# Designing a minibinder against a pentatricopeptide repeat protein

A phenylalanine on a loop of the target, enclosed by binder side chains, is the landmark of this otherwise mostly helical site. The target is a pentatricopeptide repeat-containing protein from Sapindales, possibly a single domain of it, and the binder has 72 residues.

Target sequence: MSMVGDGFVVFSAILRRGFNLDVMTFTHLIKGLFTKGRPMEATRLLNKMIVFGCRPDVVTFATLIHGLCRSDNPIVALELHEHVVNGNSKYGVTCKPNIVWYGSIIDGLCKDGFTDKAKELFSKMKGNGCW

Starting binder: MSATEARLSPPQREVLAAVRQTPRPEGRILRTGRPYRMSDQDKADIRRDVARAPGPAAALDVFIRRIIALPD

The two are predicted to dock like this:
């Protein structure tokens, strides 16, 4: 199924539900925007998700981290990561990242020449037992 | 502007700015748990714009842009 076909299925479901947007719907749209190479709009949709009263969950943030790293935005992914792992709750939720999550950010930081930040994050990952 | 931000491309800085503009939960909606409801006028406007789109991919794009443009 093409990514256009996947987007149509999500859109059709939104229309059937009378524009009742929920966490799952927002997460699907965010993933689709990253797939289409539109990371700025994906992050803006995160902002709207919160305005709509939809609480992002771990799946939402994993989608964002992966998409940001793959779209050459590892510094943005790192900043988002710090907001969701520190428990001081800009988003009202604390996530437990897995090794894939850390690896995505670390690899992206290295590719962009932020090796000092990649080393720091790697040390935090090992200290947290995610190694 | 930080030293890190100075090393970012203009598109990367725009994405960073968008993440930083995310509202705090206790300041608006997440503390209350109350779901947002679009006005009937917003829904009608979105339906109209979507109906004018030249195909399903364009319709979805119009929908997403309208959602992003709704006031905070």
């Amino acid at each position: 199924m093409s990514m256009v076909g996947d987007g149509f299925v999500v859109f059709s479901a939104i229309l059937r539900r009378g524009f009742n947007l929920d966490v799952m719907t927002f997460t699907h749209l965010i993933k689709g925007l990253f797939t289409k190479g539109r990371p700025m709009e994906a992050t803006r949709l995160l902002n709207k998700m919160i305005v709509f009263g939809c609480r992002p969950d771990v799946v939402t943030f994993a989608t964002l981290i992966h998409g940001l790293c793959r779209s050459d935005n590892p510094i943005v992914a790192l900043e988002l990561h710090e907001h969701v792992v520190n428990g001081n709750s800009k988003y009202g939720v604390t996530c437990k990242p897995n090794i894939v999550w850390y690896g995505s950010i670390i690899d992206g930081l290295c590719k962009d020449g932020f090796t000092d930040k990649a080393k720091e994050l790697f040390s935090k990952m090992k200290g947290n037992g995610c190694w | 502007m930080s030293a890190t931000e100075a090393r970012l491309s203009p598109p990367q800085r725009e994405v960073l700015a968008a993440v930083r503009q995310t509202p705090r939960p206790e300041g608006r909606i997440l503390r209350t748990g109350r779901p947002y409801r679009m006005s009937d006028q917003d829904k009608a406007d979105i339906r109209r714009d979507v109906a004018r789109a030249p195909g399903p991919a364009a319709a979805l794009d119009v929908f997403i842009r309208r959602i992003i443009a709704l006031p905070d």

Every structure and binding outcome here is a computer prediction, not a measurement.

The landmark is target F19, met by binder helices 3 and 4 and the loop before them. Helix 2 runs along target M40, T43, V76 and E79. Each candidate is compared with the parent, the best design so far. Residues belong to the binder unless marked as the target's.

## 1. Q21→S and D72→Y

With Q21→S and D72→Y, predicted affinity decreases relative to the parent. Position 21 only grazes the target either way. Terminal D72 forms a salt bridge with target K48, whereas tyrosine merely rests against target K48 and V51. Losing that charge pair is a plausible cause. The parent stays.

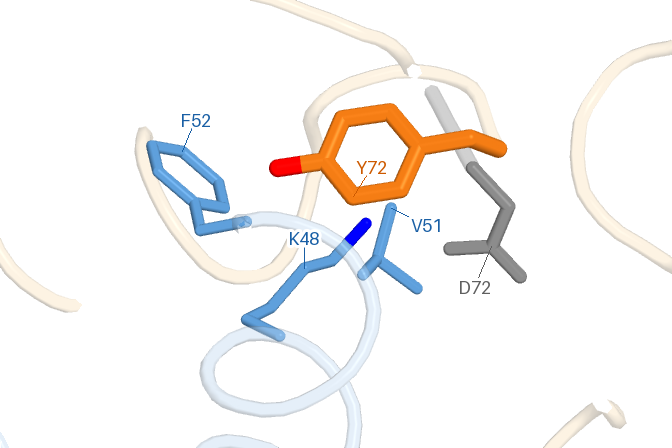
D72→Y with target K48, V51 and F52, showing the old side chain in gray, the new in orange and target residues in blue. In every panel, a dashed line is a polar contact in that particular model; the discussion ignores those that don't recur across predictions.

## 2. L8→S and R20→K

Computed against the parent, L8→S with R20→K is negative for binding. Loop residue L8 lies on target I75 and F114, which the small, polar serine does not hold. In helix 2, K20 meets target H83 and gives up arginine's salt bridge to target E79. The pose shifts and T4 loses its contacts too. Either edit could be responsible, and neither is kept.

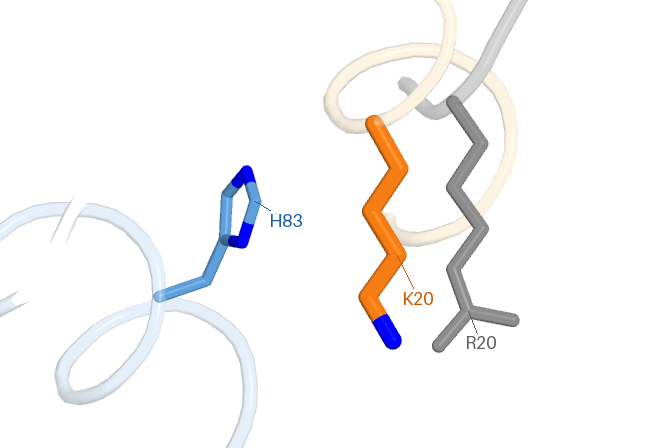
R20→K with target H83, the old binder superimposed on the new pose.

## 3. V19→L and Q21→R

According to the structural model, V19→L with Q21→R increases binding. In helix 2, leucine retains valine's contacts with target T43 and V76 and extends to target E79 and L80. R21 sits near the like-charged target R44, so fuller hydrophobic packing at 19 seems the likelier explanation. This candidate becomes the parent.

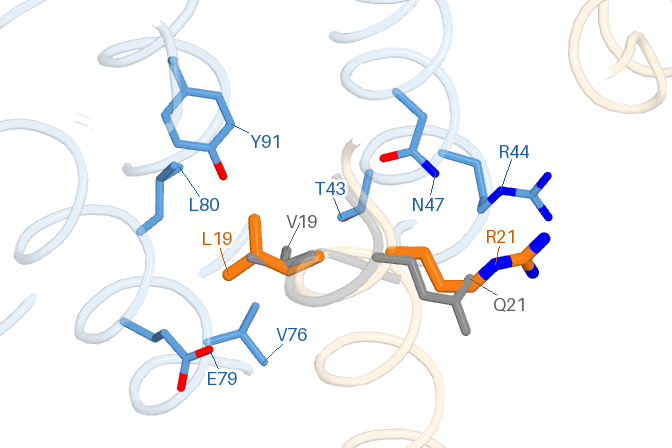
V19→L and Q21→R with target T43, R44, N47, V76, E79, L80 and Y91.

## 4. P23→R and P56→R

Basically, P23→R with P56→R leaves predicted binding where it is. Position 23 trades packing on target N47, I50 and V51 for a backbone hydrogen bond to target N47. In helix 4, R56 lies on target F8 just as proline does. Neither edit is carried forward.

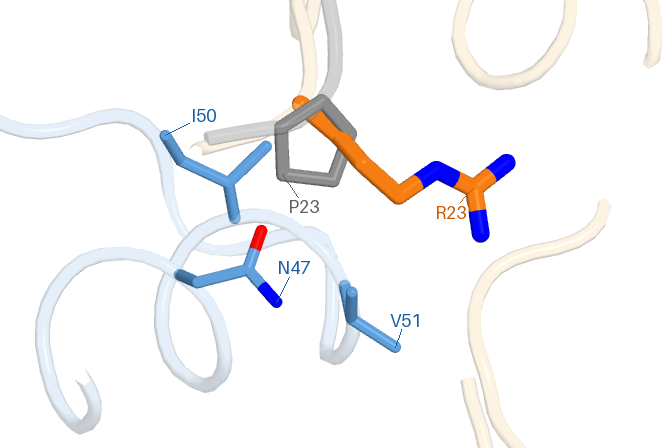
P23→R with target N47, I50 and V51.

## 5. R21→H, P25→I and Q41→R

For predicted binding, R21→H, P25→I and Q41→R together are inconsequential. H21 removes the like-charge pairing with target R44, and its backbone hydrogen-bonds to target N47 and K90. Position 25 leaves target K90 and only brushes target V51, while position 41 stays off the interface. Small gains and losses may cancel. The parent stays.

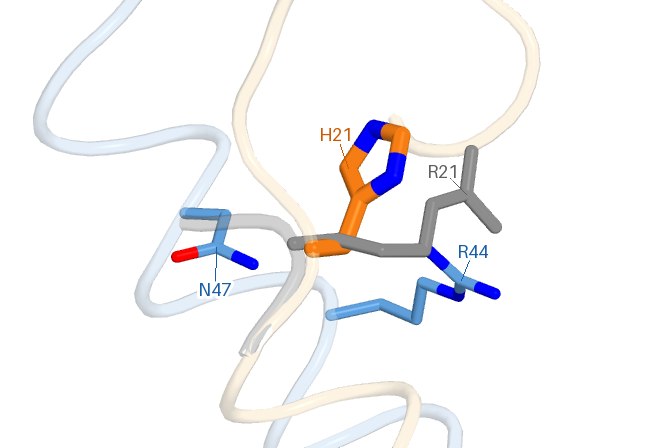
R21→H with target R44 and N47.

## 6. E26→A and L30→R

After E26→A and L30→R, the parent's computed affinity is maintained. In this pose, neither helix 2 position has a lasting target contact before or after, which probably explains the indifference. Both edits are dropped.

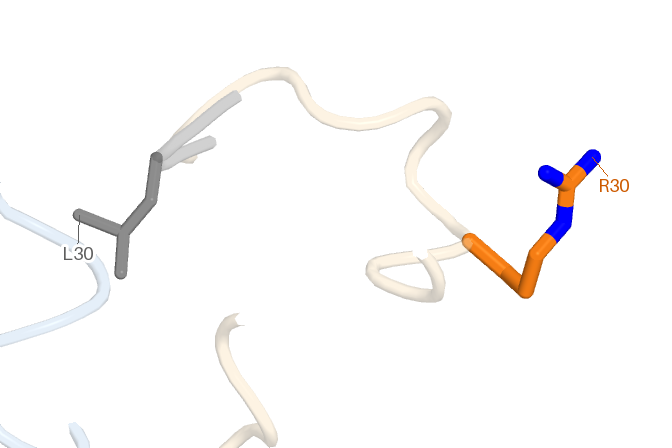
L30→R, with the old binder superimposed on the new pose and no target residue near enough to draw.

## 7. P25→T and L60→K

Computing P25→T with L60→K gives a strongly negative outcome for binding. The model cannot place this binder reliably, so the new contacts are unknown. In the parent, P25 touches target K90, and L60 of helix 4 covers target G7 and F11. Burying a charge on that nonpolar patch would be costly, making lysine the main suspect, though threonine is not cleared. The parent stays.

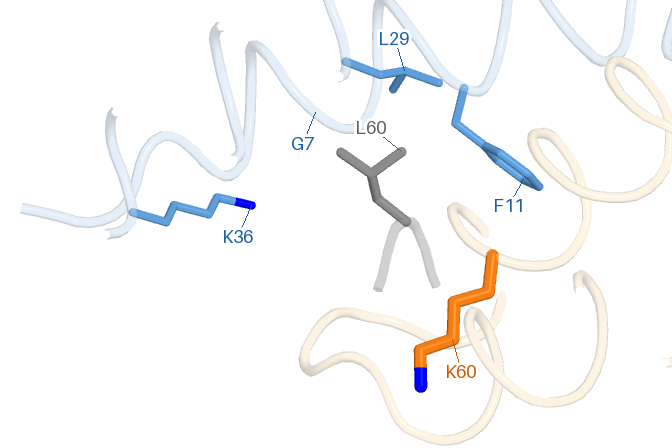
L60→K with target G7, F11, L29 and K36, the variant superimposed on the earlier pose.

## 8. A18→S and R24→T

In the model, A18→S with R24→T leaves binding essentially unaffected. A18 packs against target T43 and R44, whereas serine hydrogen-bonds to target T43 and the backbone of target M40. These bonds may only repay the cost of taking a hydroxyl out of water. Position 24 has no stable contact either way. The parent stays.

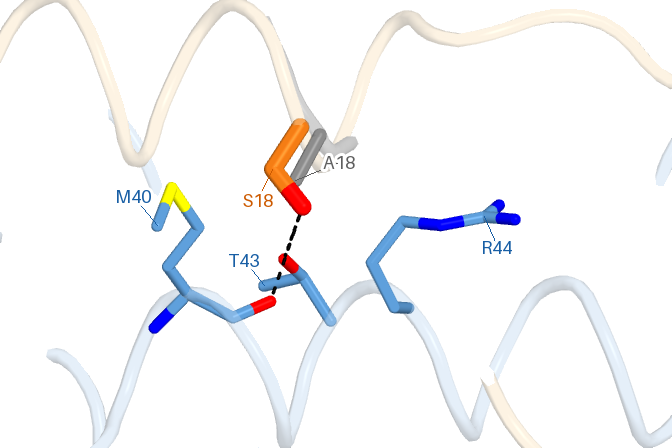
A18→S with target M40, T43 and R44.

## 9. P23→R, I29→V and Y36→R

Taken together, P23→R, I29→V and Y36→R push predicted binding upward. R23 again swaps packing for a backbone bond to target N47, and V29 withdraws from target V51. In the loop, R36 only skims target V51 and F52, losing tyrosine's packing and backbone bond. Nearby, L16 gains target E79 and T22 gains target L46 and K90. Helix 2 may seat better, but the edited residues' own contacts do not explain the gain. All three edits enter the new parent.

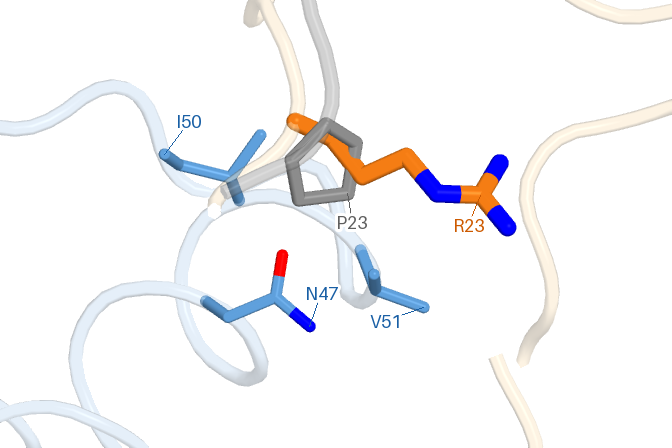
P23→R with target N47, I50 and V51.

## 10. P25→N and R36→Y

For binding, P25→N with R36→Y is predicted to be highly beneficial. Position 25 moves from target I50 and Y91 onto target V51 and hydrogen-bonds to target N47. Restored Y36 recovers its packing on target V51 and F52 and its backbone bond to target V51. R23 also gains a salt bridge with target E79.

Asparagine suits an amide partner, and tyrosine a hydrophobic surface, but their shares cannot be separated. This is the new parent, in which E26 and L30 now reach the target.

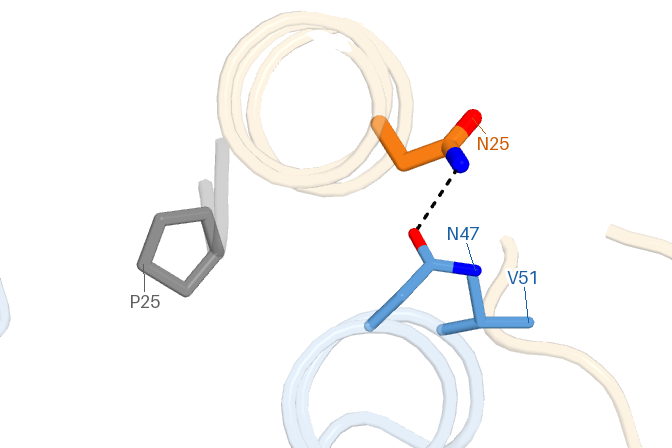
P25→N with target N47 and V51, the old binder superimposed on the new pose.

## 11. R7→V, L8→I and P56→L

Following R7→V, L8→I and P56→L, expected affinity holds steady. In helix 1, V7 still touches target F114 but loses arginine's hydrogen bond to the backbone of target G113. I8 covers target F114 as well as I75, and L56 covers target F11 as well as F8. Extra packing may offset this loss and weaker contact around E26. The parent stays.

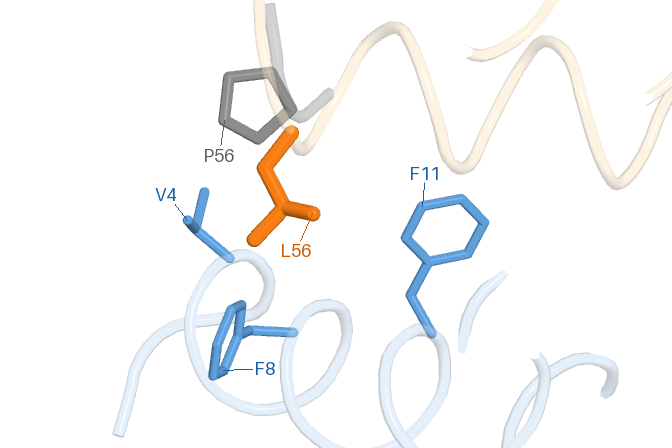
P56→L with target V4, F8 and F11.

## 12. E26→R and L70→V

The computed result of E26→R with L70→V is sharply negative for binding. E26 hydrogen-bonds to target H83 and S89. Arginine bonds to target Y91 instead and brings positive charge beside target K90, while R23 loses its salt bridge. V70 preserves leucine's contacts with target K48 and F52, so the charge reversal is the likelier cause. Neither edit is kept.

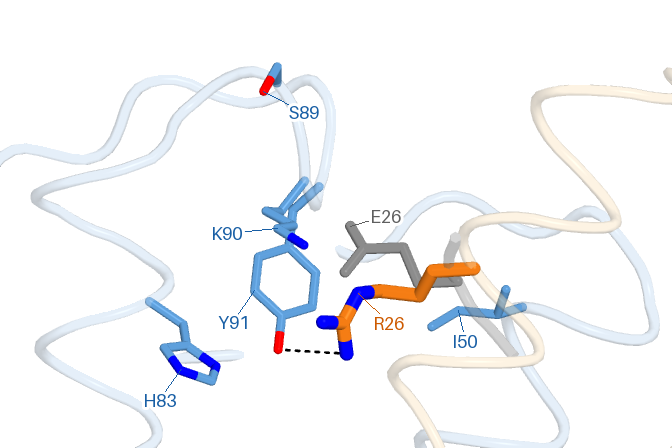
E26→R with target I50, H83, S89, K90 and Y91.

## 13. E14→D and A57→R

The structural model has E14→D with A57→R leaving binding much the same. The shorter acid in helix 2 still rests on target M40. In helix 4, R57 gives up alanine's contact with target V4, which appears dispensable. The parent stays.

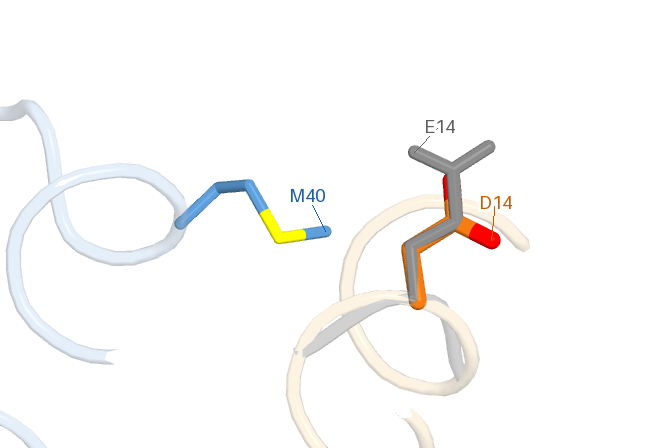
E14→D with target M40.

## 14. V15→Q and T22→H

In short, V15→Q with T22→H pushes predicted binding downward. V15 sits against target M40, N73 and V76. Glutamine adds contact with target P39 and L68, and hydrogen-bonds to target T43 and the backbone of target P39 and M40. H22 keeps threonine's partners, target L46, N47 and I50. The contacts alone do not explain the decline, though burying an amide or fitting a larger ring may carry a cost. The parent stays.

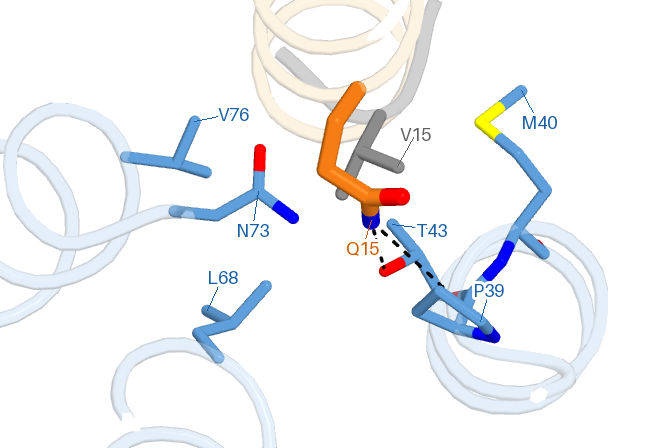
V15→Q with target P39, M40, T43, L68, N73 and V76.

## 15. R21→M and L60→F

For modelled binding, R21→M with L60→F makes little difference. M21 removes a positive charge near target K48 and barely reaches target N47. F60 keeps target G7 and F11 and adds target L29, L33 and K36, while Y36 and F63 lose some packing. The patch apparently accepts a larger hydrophobic group without a net reward. Both edits are dropped.

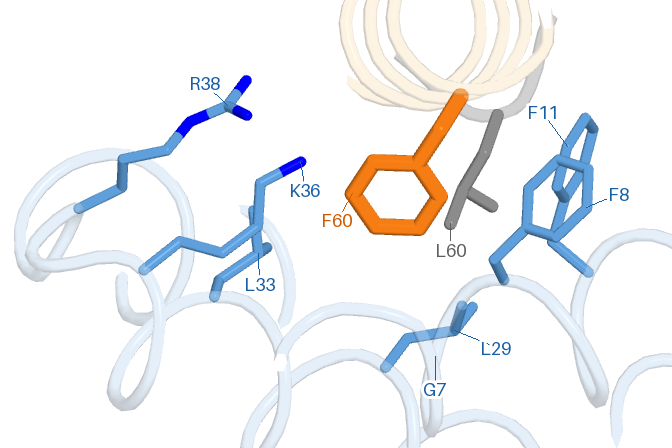
L60→F with target G7, F8, F11, L29, L33, K36 and R38.

## 16. P11→L and E26→Y

With P11→L and E26→Y, predicted affinity stays near the parent's. L11 just brushes target M40. Y26 loses glutamate's hydrogen bonds but packs on target I50, K90 and Y91 and bonds to the backbone of target Y91. Position 26 therefore seems not to require an acid, and arginine's trouble more likely lies in its positive charge. The parent stays.

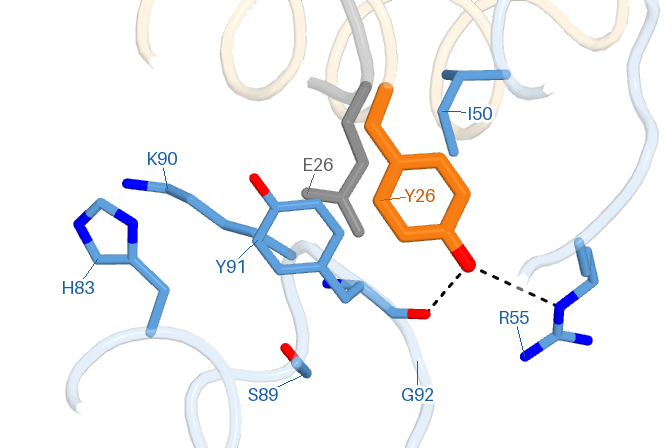
E26→Y with target I50, R55, H83, S89, K90, Y91 and G92.

## The resulting design

Candidate 10 is the best overall, with a confidently modelled interface and predicted binding far above the start. It carries V19→L, Q21→R, P23→R, P25→N and I29→V, with Y36 restored.

Final binder: MSATEARLSPPQREVLAALRRTRRNEGRVLRTGRPYRMSDQDKADIRRDVARAPGPAAALDVFIRRIIALPD

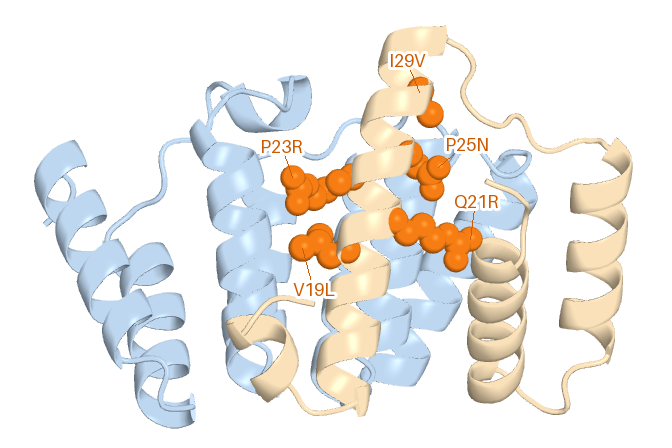
The final complex, with the target pale blue, the binder pale orange and side chains that differ from the start as orange spheres.

## What this target wants

The predictions favor nonpolar side chains on the target's hydrophobic patches: L8 or I8 on target I75, V15 and L19 around target V76, Y36 on target V51 and F52, and L60 or F60 on target F11. M38, I46 and F63 pack around target F19 in the final model, though none is tested by an edit.

The favored polar contacts are R20 and R23 with target E79, N25 with target N47, and D72 with target K48. Position 26 accepts glutamate or tyrosine, while 21 and 56 tolerate varied chemistry.

Since edits come in groups, the warnings are inferences. The predictions argue most strongly against positive charge at 60 or 26. They also discourage polar replacements at 8 or 15 and breaking the salt bridges at 20 or 72. Added contacts alone do not ensure better predicted binding.